# Fitting a minibinder to a phosphoribosyltransferase domain

Oily side chains gain from leaving water, while charged groups and backbone atoms need new partners when they are buried. This site presents both demands together, with hydrophobic residues on a helix and a strand lying beside charges and exposed backbone. The target is a phosphoribosyltransferase domain-containing protein from a Vulcanimicrobiota bacterium, and the sequence may represent just one domain.

Target sequence: MTSVPSDLRRSERTLALARCVDREYAASVPIAIAEIGPALFFLSDFVRNVEVPCEIDFLAVGGDAAARRFTTDLSRPIDGRDVLIVCDRIDDLGRMRFLLGALRERGPRSLALVSSDPLSRAAVAALGEIAIIGEVTP

Starting binder, 68 residues: QRRPPFYRINIPKSMKKVEKTLKKQLEEEAEEGADPEELEKEYEEIVPTARDLLMFLQQKEEEEEEEQ

Structure prediction before any mutation:
């Protein structure tokens, strides 16, 4: 896993993250999944820079901390696939943890996350055991 | 490496899903007191962004098939 410096300009970071994805998925076809909303701006810029074959899908999470659910679900199965969650930032760790946990239960071969905005140390720690593209996990 | 032939891109279906979701999000945000004018403006930019991305990927897939 290659670390990407957190102080890069946005365009430089986007390209560096895309190269990380190219290395991580050189032998597979990942599915890049984004929440419908502002994350789609980054998804568009990011996926255009990824050189390996890549599929995309969209979802939406609704509800509050007491009762989160997918209000819009994926259009395709993810069992056995390499799944990459693409976001611009994490403004609600609880929602992201819900999303990741729910997708993990569907049995993907791998589950990783990439974020346009660099994640804080606290956010990385709170996400726990997920691979974060461009970050070295403990 | 060969791209798997699964799940061809269906742009109309994908865009209907995106548009329906954004409409629901806008309605829910307005009920919670969000400024509908600013939020609606942002959502109007998301739709063509998603469509252009799907078109880009579909064209890339078609070009790869022609080279096969």
């Amino acid at each position: 896993m290659t670390s990407v410096p957190s102080d890069l300009r946005r365009s430089e970071r986007t390209l560096a993250l895309a190269r990380c994805v190219d290395r991580e998925y050189a032998a597979s076809v990942p599915i890049a999944i984004a929440e419908i909303g502002p994350a789609l701006f980054f998804l568009s810029d990011f996926v255009r820079n990824v050189e390996v074959p890549c599929e995309i899908d969209f979802l939406a999470v609704g509800g509050d901390a007491a009762a989160r659910r997918f209000t819009t679900d994926l259009s395709r199965p993810i069992d056995g696939r390499d799944v990459l969650i693409v976001c611009d930032r994490i403004d609600d760790l609880g929602r992201m943890r819900f999303l990741l946990g729910a997708l993990r239960e569907r049995g993907p071969r791998s589950l990783a996350l990439v974020s346009s905005d660099p994640l804080s140390r606290a956010a990385v720690a709170a996400l726990g055991e997920i691979a974060i593209i461009g970050e070295v996990t403990p | 490496q060969r791209r798997p032939p699964f799940y061809r891109i269906n742009i109309p279906k994908s865009m209907k899903k995106v548009e329906k979701t954004l409409k629901k999000q806008l309605e829910e945000e307005a009920e919670e007191g969000a400024d509908p004018e600013e939020l609606e403006k942002e959502y109007e930019e998301i739709v063509p962004t998603a469509r252009d991305l799907l078109m880009f990927l579909q064209q890339k897939e078609e070009e790869e098939e022609e080279e096969q």

All structures and binding effects here are computed, and only experiments could confirm them.

The binder meets the target with an amino-terminal loop and two helices. Each trial makes substitutions in the current lead, initially the starting binder, and is compared with it.

## The helices and the hydrophobic face

Would Asp52Pro be a step backward for this binder?

Prediction: Yes, binding worsens. In the binder's second helix, the backbone of Asp52 hydrogen bonds to the target's Arg48. Proline only grazes that arginine, and the binder's nearby Leu54 loses contact with the target's Phe58. Proline fits poorly within helices, so a local distortion could explain both losses. Asp52 stays.

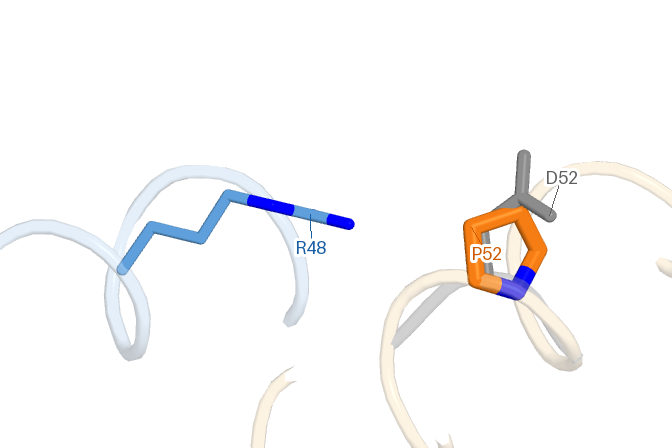
Asp52Pro beside the target's Arg48, with the old side chain gray, the new one orange and target residues blue, as in all close-ups. These views use one predicted model apiece and draw its polar contacts as dashes; the description keeps to bonds found in a majority of the models.

Is Arg3Lys/Phe6Arg/Lys17Trp favourable or unfavourable for binding?

Prediction: Strongly unfavourable. Lys17, in the binder's first helix, forms a salt bridge with the target's Asp57 and hydrogen bonds to Ser75 and the backbone of Phe58 and Asp73. Tryptophan lies against the target's Ile36, Phe58 and Thr72 but makes none of those bonds, and the binder shifts position.

In the binder's loop, Lys3 loses the contact Arg3 has with the target's Pro53, while Arg6, like Phe6, only brushes the surface. The lost polar bonds are a likely cause, though the substitutions cannot be separated. None is kept.

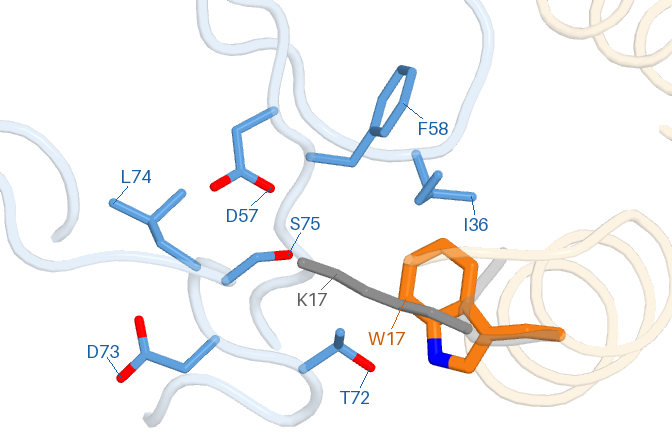
Lys17Trp among target residues including Ile36, Asp57, Phe58, Thr72 and Asp73.

With Arg2Phe/Arg3Met/Leu54Ile, does the binder become less sticky toward the target?

Prediction: Yes, much less sticky. Binder position 2 has no lasting contact with either side chain, and Met3 gives up the target's Pro53. In the second helix, Leu54 rests on the target's Ile56 and Phe58, whereas isoleucine scarcely reaches Ile56. Either loss could contribute, and the set is dropped.

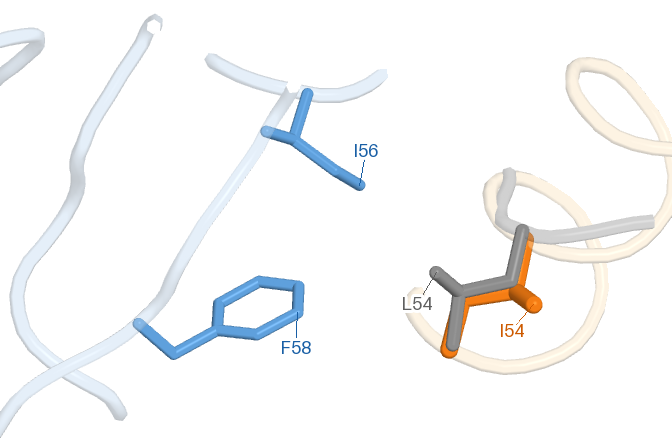
Leu54Ile with the target's Ile56 and Phe58.

Would you expect Phe6Trp/Tyr7Lys/Glu45Asp to loosen the binder's hold?

Prediction: No, the hold is about the same. The binder's loop loses Phe6's faint touch on the target's Glu55 and Tyr7's packing against Arg76. In the second helix, Asp45 meets the target's Phe41 as Glu45 does. These loop contacts seem to contribute little in this design, and the current lead stands.

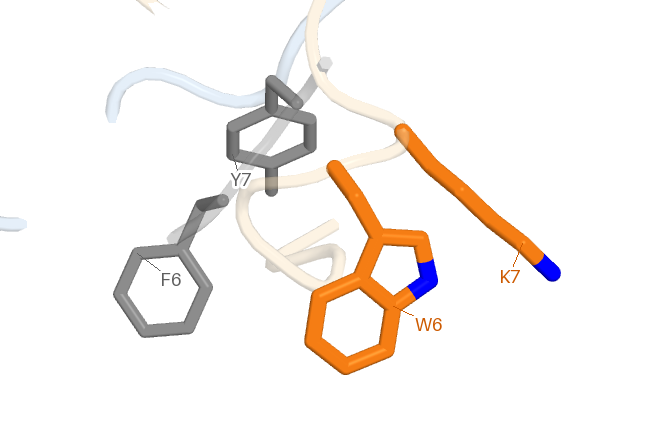
Tyr7Lys and Phe6Trp, with the old binder laid onto the new pose and no target residue near enough to draw.

Would Leu54Ile alone be a step backward?

Prediction: Yes, binding worsens sharply. Isoleucine makes only glancing contact with the target's Ile56 and Phe58, and a new contact between the binder's Ile9 and the target's Ile56 does not compensate. Isoleucine is as large as leucine but branches closer to the backbone, so shape is the likely problem. This substitution could also account for the earlier setback that included it. Leu54 stays.

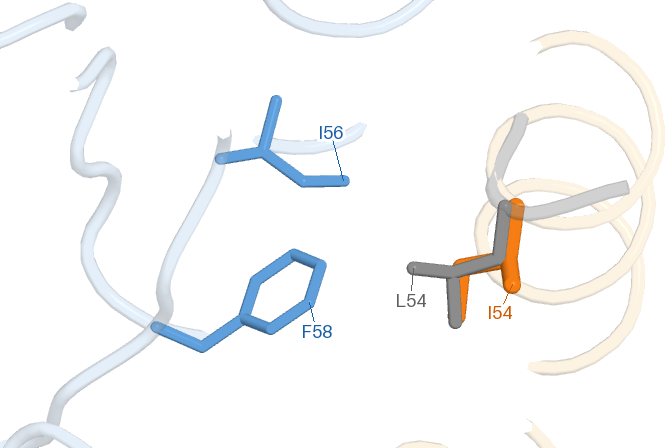
Leu54Ile as a single substitution, beside the target's Ile56 and Phe58.

## The amino-terminal loop and the target's strands

Is Pro4His favourable or unfavourable for binding?

Prediction: Neither; it looks neutral. This position in the binder's loop has no persistent target contact as proline or histidine, so there is apparently little to gain or lose. Pro4 remains.

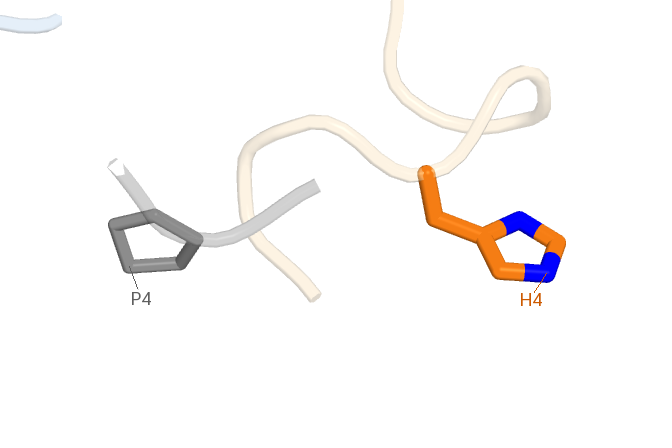
Pro4His, with the old binder laid onto the new pose and no target residue within drawing range.

Does Lys17Glu/Leu22Ala/Leu53Lys make the binder less sticky?

Prediction: Yes, far less, and the variant has no reliably modelled placement on the target. Its contacts are therefore unknown, but the chemistry suggests reasons. Glu17 would put a negative charge by the target's Asp57, and Ala22 would shorten a first-helix side chain that covers the target's Ile36. Lys53 would bring a charge to where the binder's leucine sits among the target's Leu43, Ser44, Val47 and Ile56. No single substitution can be blamed, and all are discarded.

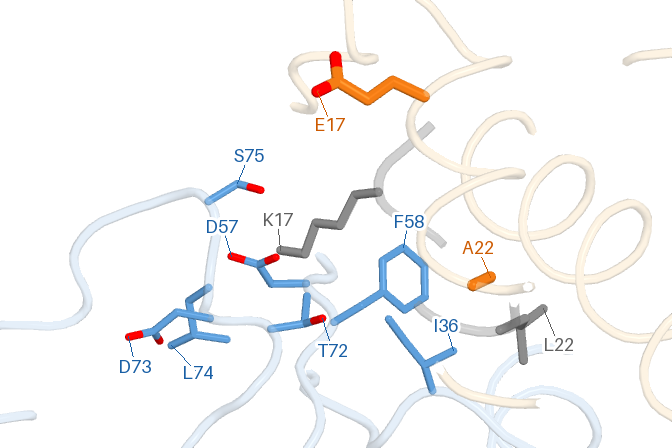
Lys17Glu and Leu22Ala, laid onto the earlier design's pose near target residues including Ile36, Asp57 and Phe58.

Would you expect Gln1Arg/Lys17Met/Leu57Ala to loosen the hold?

Prediction: Yes, it loosens. Binder position 1 stays clear of the target. Methionine resembles lysine in shape but has no charge, and Met17 keeps only the packing on the target's Thr72.

In the second helix, Ala57 retains the target's Ile56 but loses Val47. Its neighbours adjust, with the binder's Leu53 trading the target's Val47 for Phe58 and the binder's Phe56 picking up Val47. Both the missing polar bonds and the smaller side chain may matter. The current lead stands.

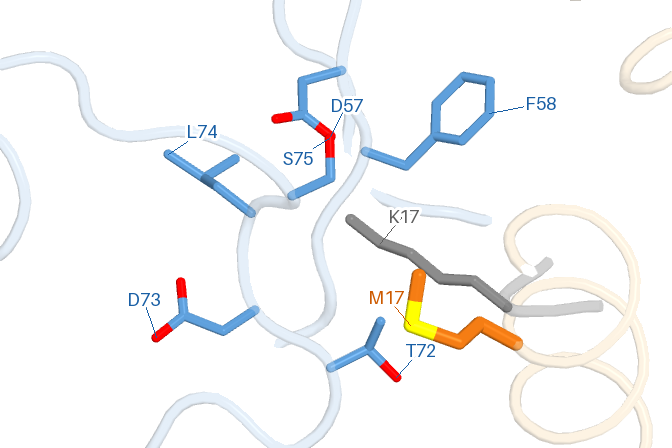
Lys17Met near the target's Asp57, Phe58, Thr72, Asp73 and Ser75.

Would Leu54Val be a step backward?

Prediction: Yes, a large one. Valine loses the target's Phe58 and hardly meets Ile56. The binder's loop gains contacts from Phe6 to the target's Pro53 and from Ile9 to Ile56, while Tyr7 leaves the target's Arg76. Valine and isoleucine both branch at the beta carbon, which suggests that this spot needs leucine's reach, and perhaps its greater ease in a helix. Leu54 is retained.

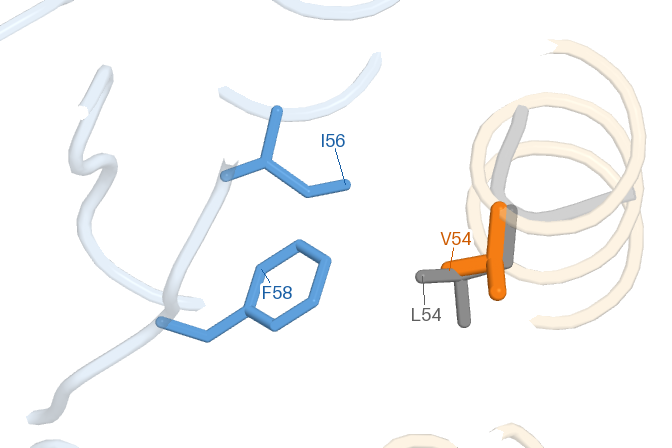
Leu54Val beside the target's Ile56 and Phe58.

Is Phe6Leu favourable or unfavourable for binding?

Prediction: Neither; binding is about level. Where the binder's Phe6 skims the target's Glu55, Leu6 hydrogen bonds to it through its own backbone and leans on the target's Arg81. Contacts on a flexible loop may repay little more than the cost of holding it still. Phe6 stays.

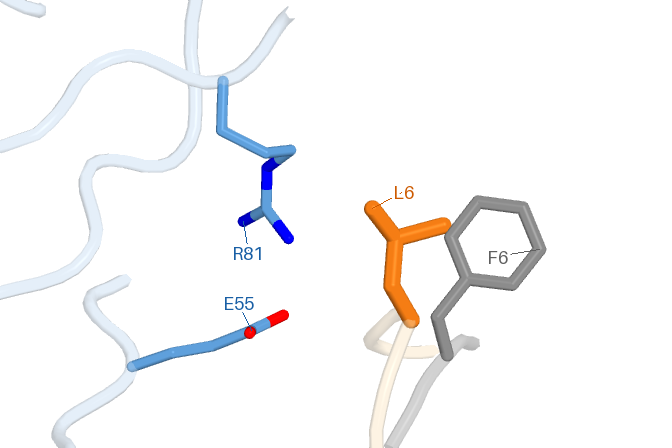
Phe6Leu with the target's Glu55 and Arg81.

With Lys17Arg/Lys24Asn/Phe56His, does the binder become less sticky?

Prediction: No, about equally sticky. The binder's Arg17 preserves the salt bridge to the target's Asp57 and the bonds to the backbone of Phe58 and Asp73. It rests against the target's Ser75 instead of hydrogen bonding to it, and no longer packs against Phe58 or Thr72.

Binder position 24, in the first helix, remains out of contact, and His56 in the second lies on the target's Arg48 as Phe56 does. Conserved chemistry plausibly explains the tie, and the set is not adopted.

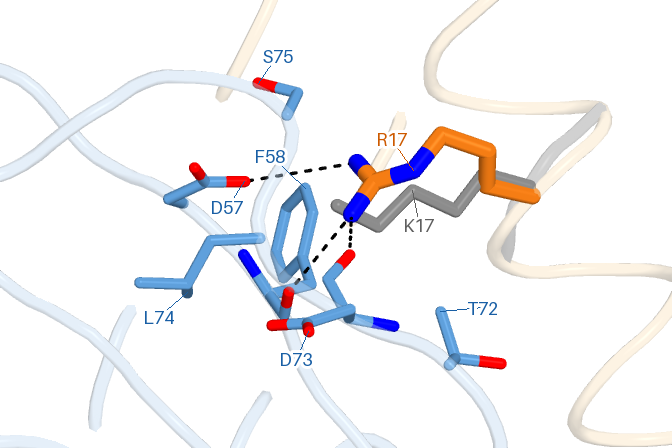
Lys17Arg with the target's Asp57, Phe58, Thr72, Asp73 and Ser75.

Would you expect Lys17Arg/Glu61Gln/Glu66Ala to loosen the hold?

Prediction: No, it tightens it. The binder's Arg17 again keeps the salt bridge and backbone bonds. Late in the second helix, Gln61 hydrogen bonds to the backbone of the target's Cys54, where Glu61 has no steady partner. Position 66 touches the target in neither form.

The binder's loop also settles in. Phe6 meets the target's Pro53, and Tyr7 bonds through its backbone to the target's Glu55 and also to the backbone of Ser75. Glutamine can donate a hydrogen bond that glutamate cannot, and removing negative charges may help near the target's acidic residues, but no substitution is tested alone. All three enter the current lead.

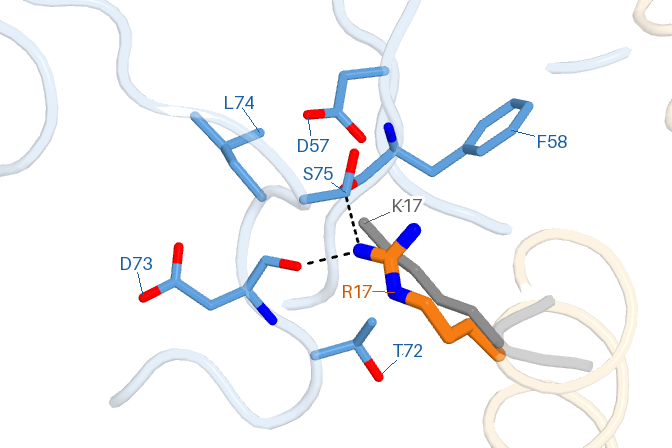
Lys17Arg, from Lys17Arg/Glu61Gln/Glu66Ala, near the target's Asp57, Phe58, Asp73 and Ser75.

## The rim and centre of the hydrophobic face

Would Glu42Tyr be a step backward?

Prediction: No, a step forward. In the binder's second helix, Glu42 only brushes the target's Pro38 and Phe41, while tyrosine packs against both. An aromatic ring probably covers these nonpolar rings better than a carboxylate can. The gain belongs to this single substitution, and Tyr42 joins the current lead.

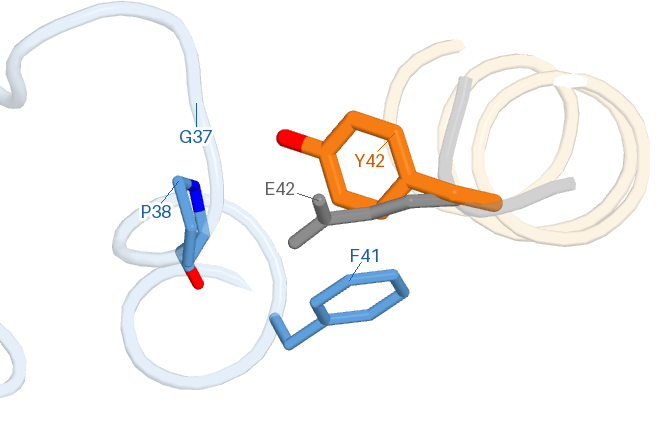
Glu42Tyr beside the target's Gly37, Pro38 and Phe41.

Is Gln25Asn/Lys60Tyr/Gln61His favourable or unfavourable for binding?

Prediction: Strongly unfavourable. In the current lead, the binder's Gln25, Lys60 and Gln61 hydrogen bond to the target's backbone at Ile36, Val50 and Cys54, respectively. The shorter Asn25, in the first helix, just grazes Ile36, and Tyr60 and His61 find no stable contact. The binder's Glu64 also leaves the target's Pro53. Long, flexible donors seem suited to reaching this backbone, though their individual shares are unknown. The set is dropped.

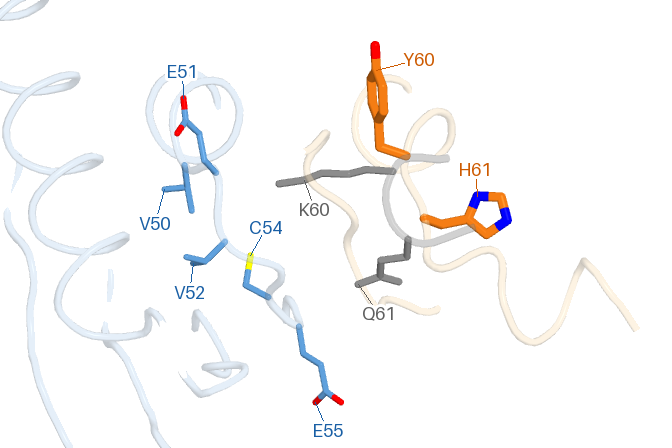
Lys60Tyr and Gln61His near the target's Val50, Glu51, Val52, Cys54 and Glu55.

Does Arg3His make the binder less sticky?

Prediction: No, it is about as sticky as before. This residue in the binder's loop moves from the target's Pro53 to Val29, apparently exchanging one peripheral contact for another of similar worth. Arg3 remains.

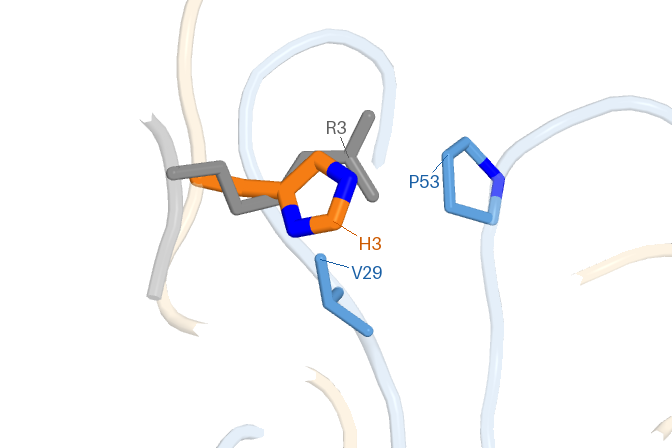
Arg3His with the target's Val29 and Pro53.

Would you expect Leu53Tyr to loosen the hold?

Prediction: Yes, it loosens greatly. Tyrosine keeps the target's Leu43, Ser44 and Ile56 but swaps Val47 for Phe58. The binder's Leu54 comes off the target's Ile56, and Tyr42 comes off Pro38. The binder's Tyr7 gains packing on the target's Glu55 but loses its bond to Ser75. The larger ring probably crowds this central position and displaces its neighbours. Leu53 stays.

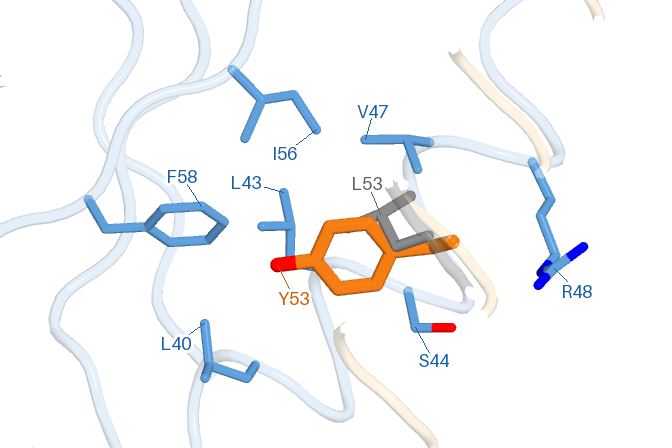
Leu53Tyr among target residues including Leu43, Ser44, Val47, Ile56 and Phe58.

Would Val18Thr/Leu22Ile/Gln61Ile be a step backward?

Prediction: Yes, binding worsens greatly. In the binder's first helix, the more polar Thr18 keeps the target's Ile36 but loses Phe58, while Ile22 still meets Ile36. Ile61 cannot make glutamine's bond to the target's Cys54 backbone.

The binder's loop rearranges too. Tyr7 loses the target's Glu55, Ser75 and Arg76, and Ile9 reaches the target's Phe58. The binder's Arg8 lands on the target's Glu55, close to the like charge of Arg76. Several of these changes could contribute, and none of the substitutions is kept.

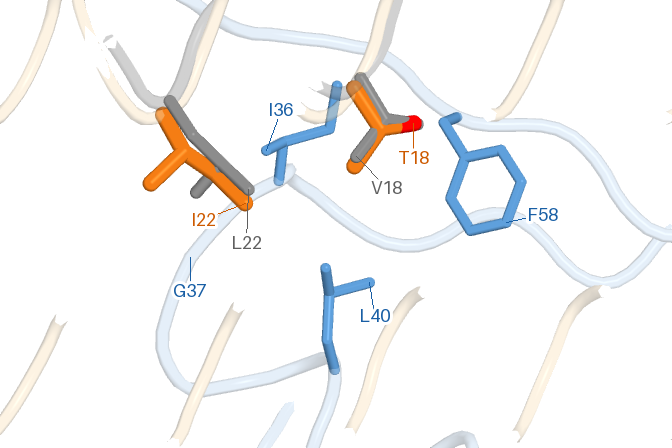
Val18Thr and Leu22Ile near the target's Ile36, Gly37, Leu40 and Phe58.

## The whole interface

The best design carries Lys17Arg/Glu42Tyr/Glu61Gln/Glu66Ala. It is predicted to bind better than the starting binder, with a confidently modelled interface.

Final sequence: QRRPPFYRINIPKSMKRVEKTLKKQLEEEAEEGADPEELEKYYEEIVPTARDLLMFLQQKQEEEEAEQ

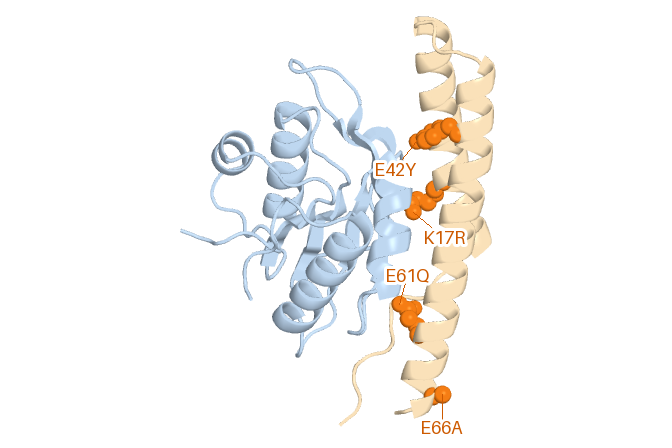
The final complex, with the target pale blue, the binder pale orange and side chains that differ from the start shown as orange spheres.

The predictions favor a closely fitted hydrophobic centre, with binder Leu53 among the target's Leu43, Val47 and Ile56, and Leu54 on Ile56 and Phe58. Binder Val18, Leu22, Ile46 and Leu57 extend that surface, though none is tested alone. At the rim, they favor tyrosine at position 42 over the target's Pro38 and Phe41.

Around this centre, the better-predicted designs have lysine or arginine at binder position 17 facing the target's Asp57, and long hydrogen bond donors at 25, 60 and 61 reaching target backbone. That evidence comes from combined substitutions. Binder positions 3, 4 and 6 appear more forgiving. The predictions argue against proline at 52, tyrosine at 53, isoleucine or valine at 54 and, less directly, removing the positive charge at 17.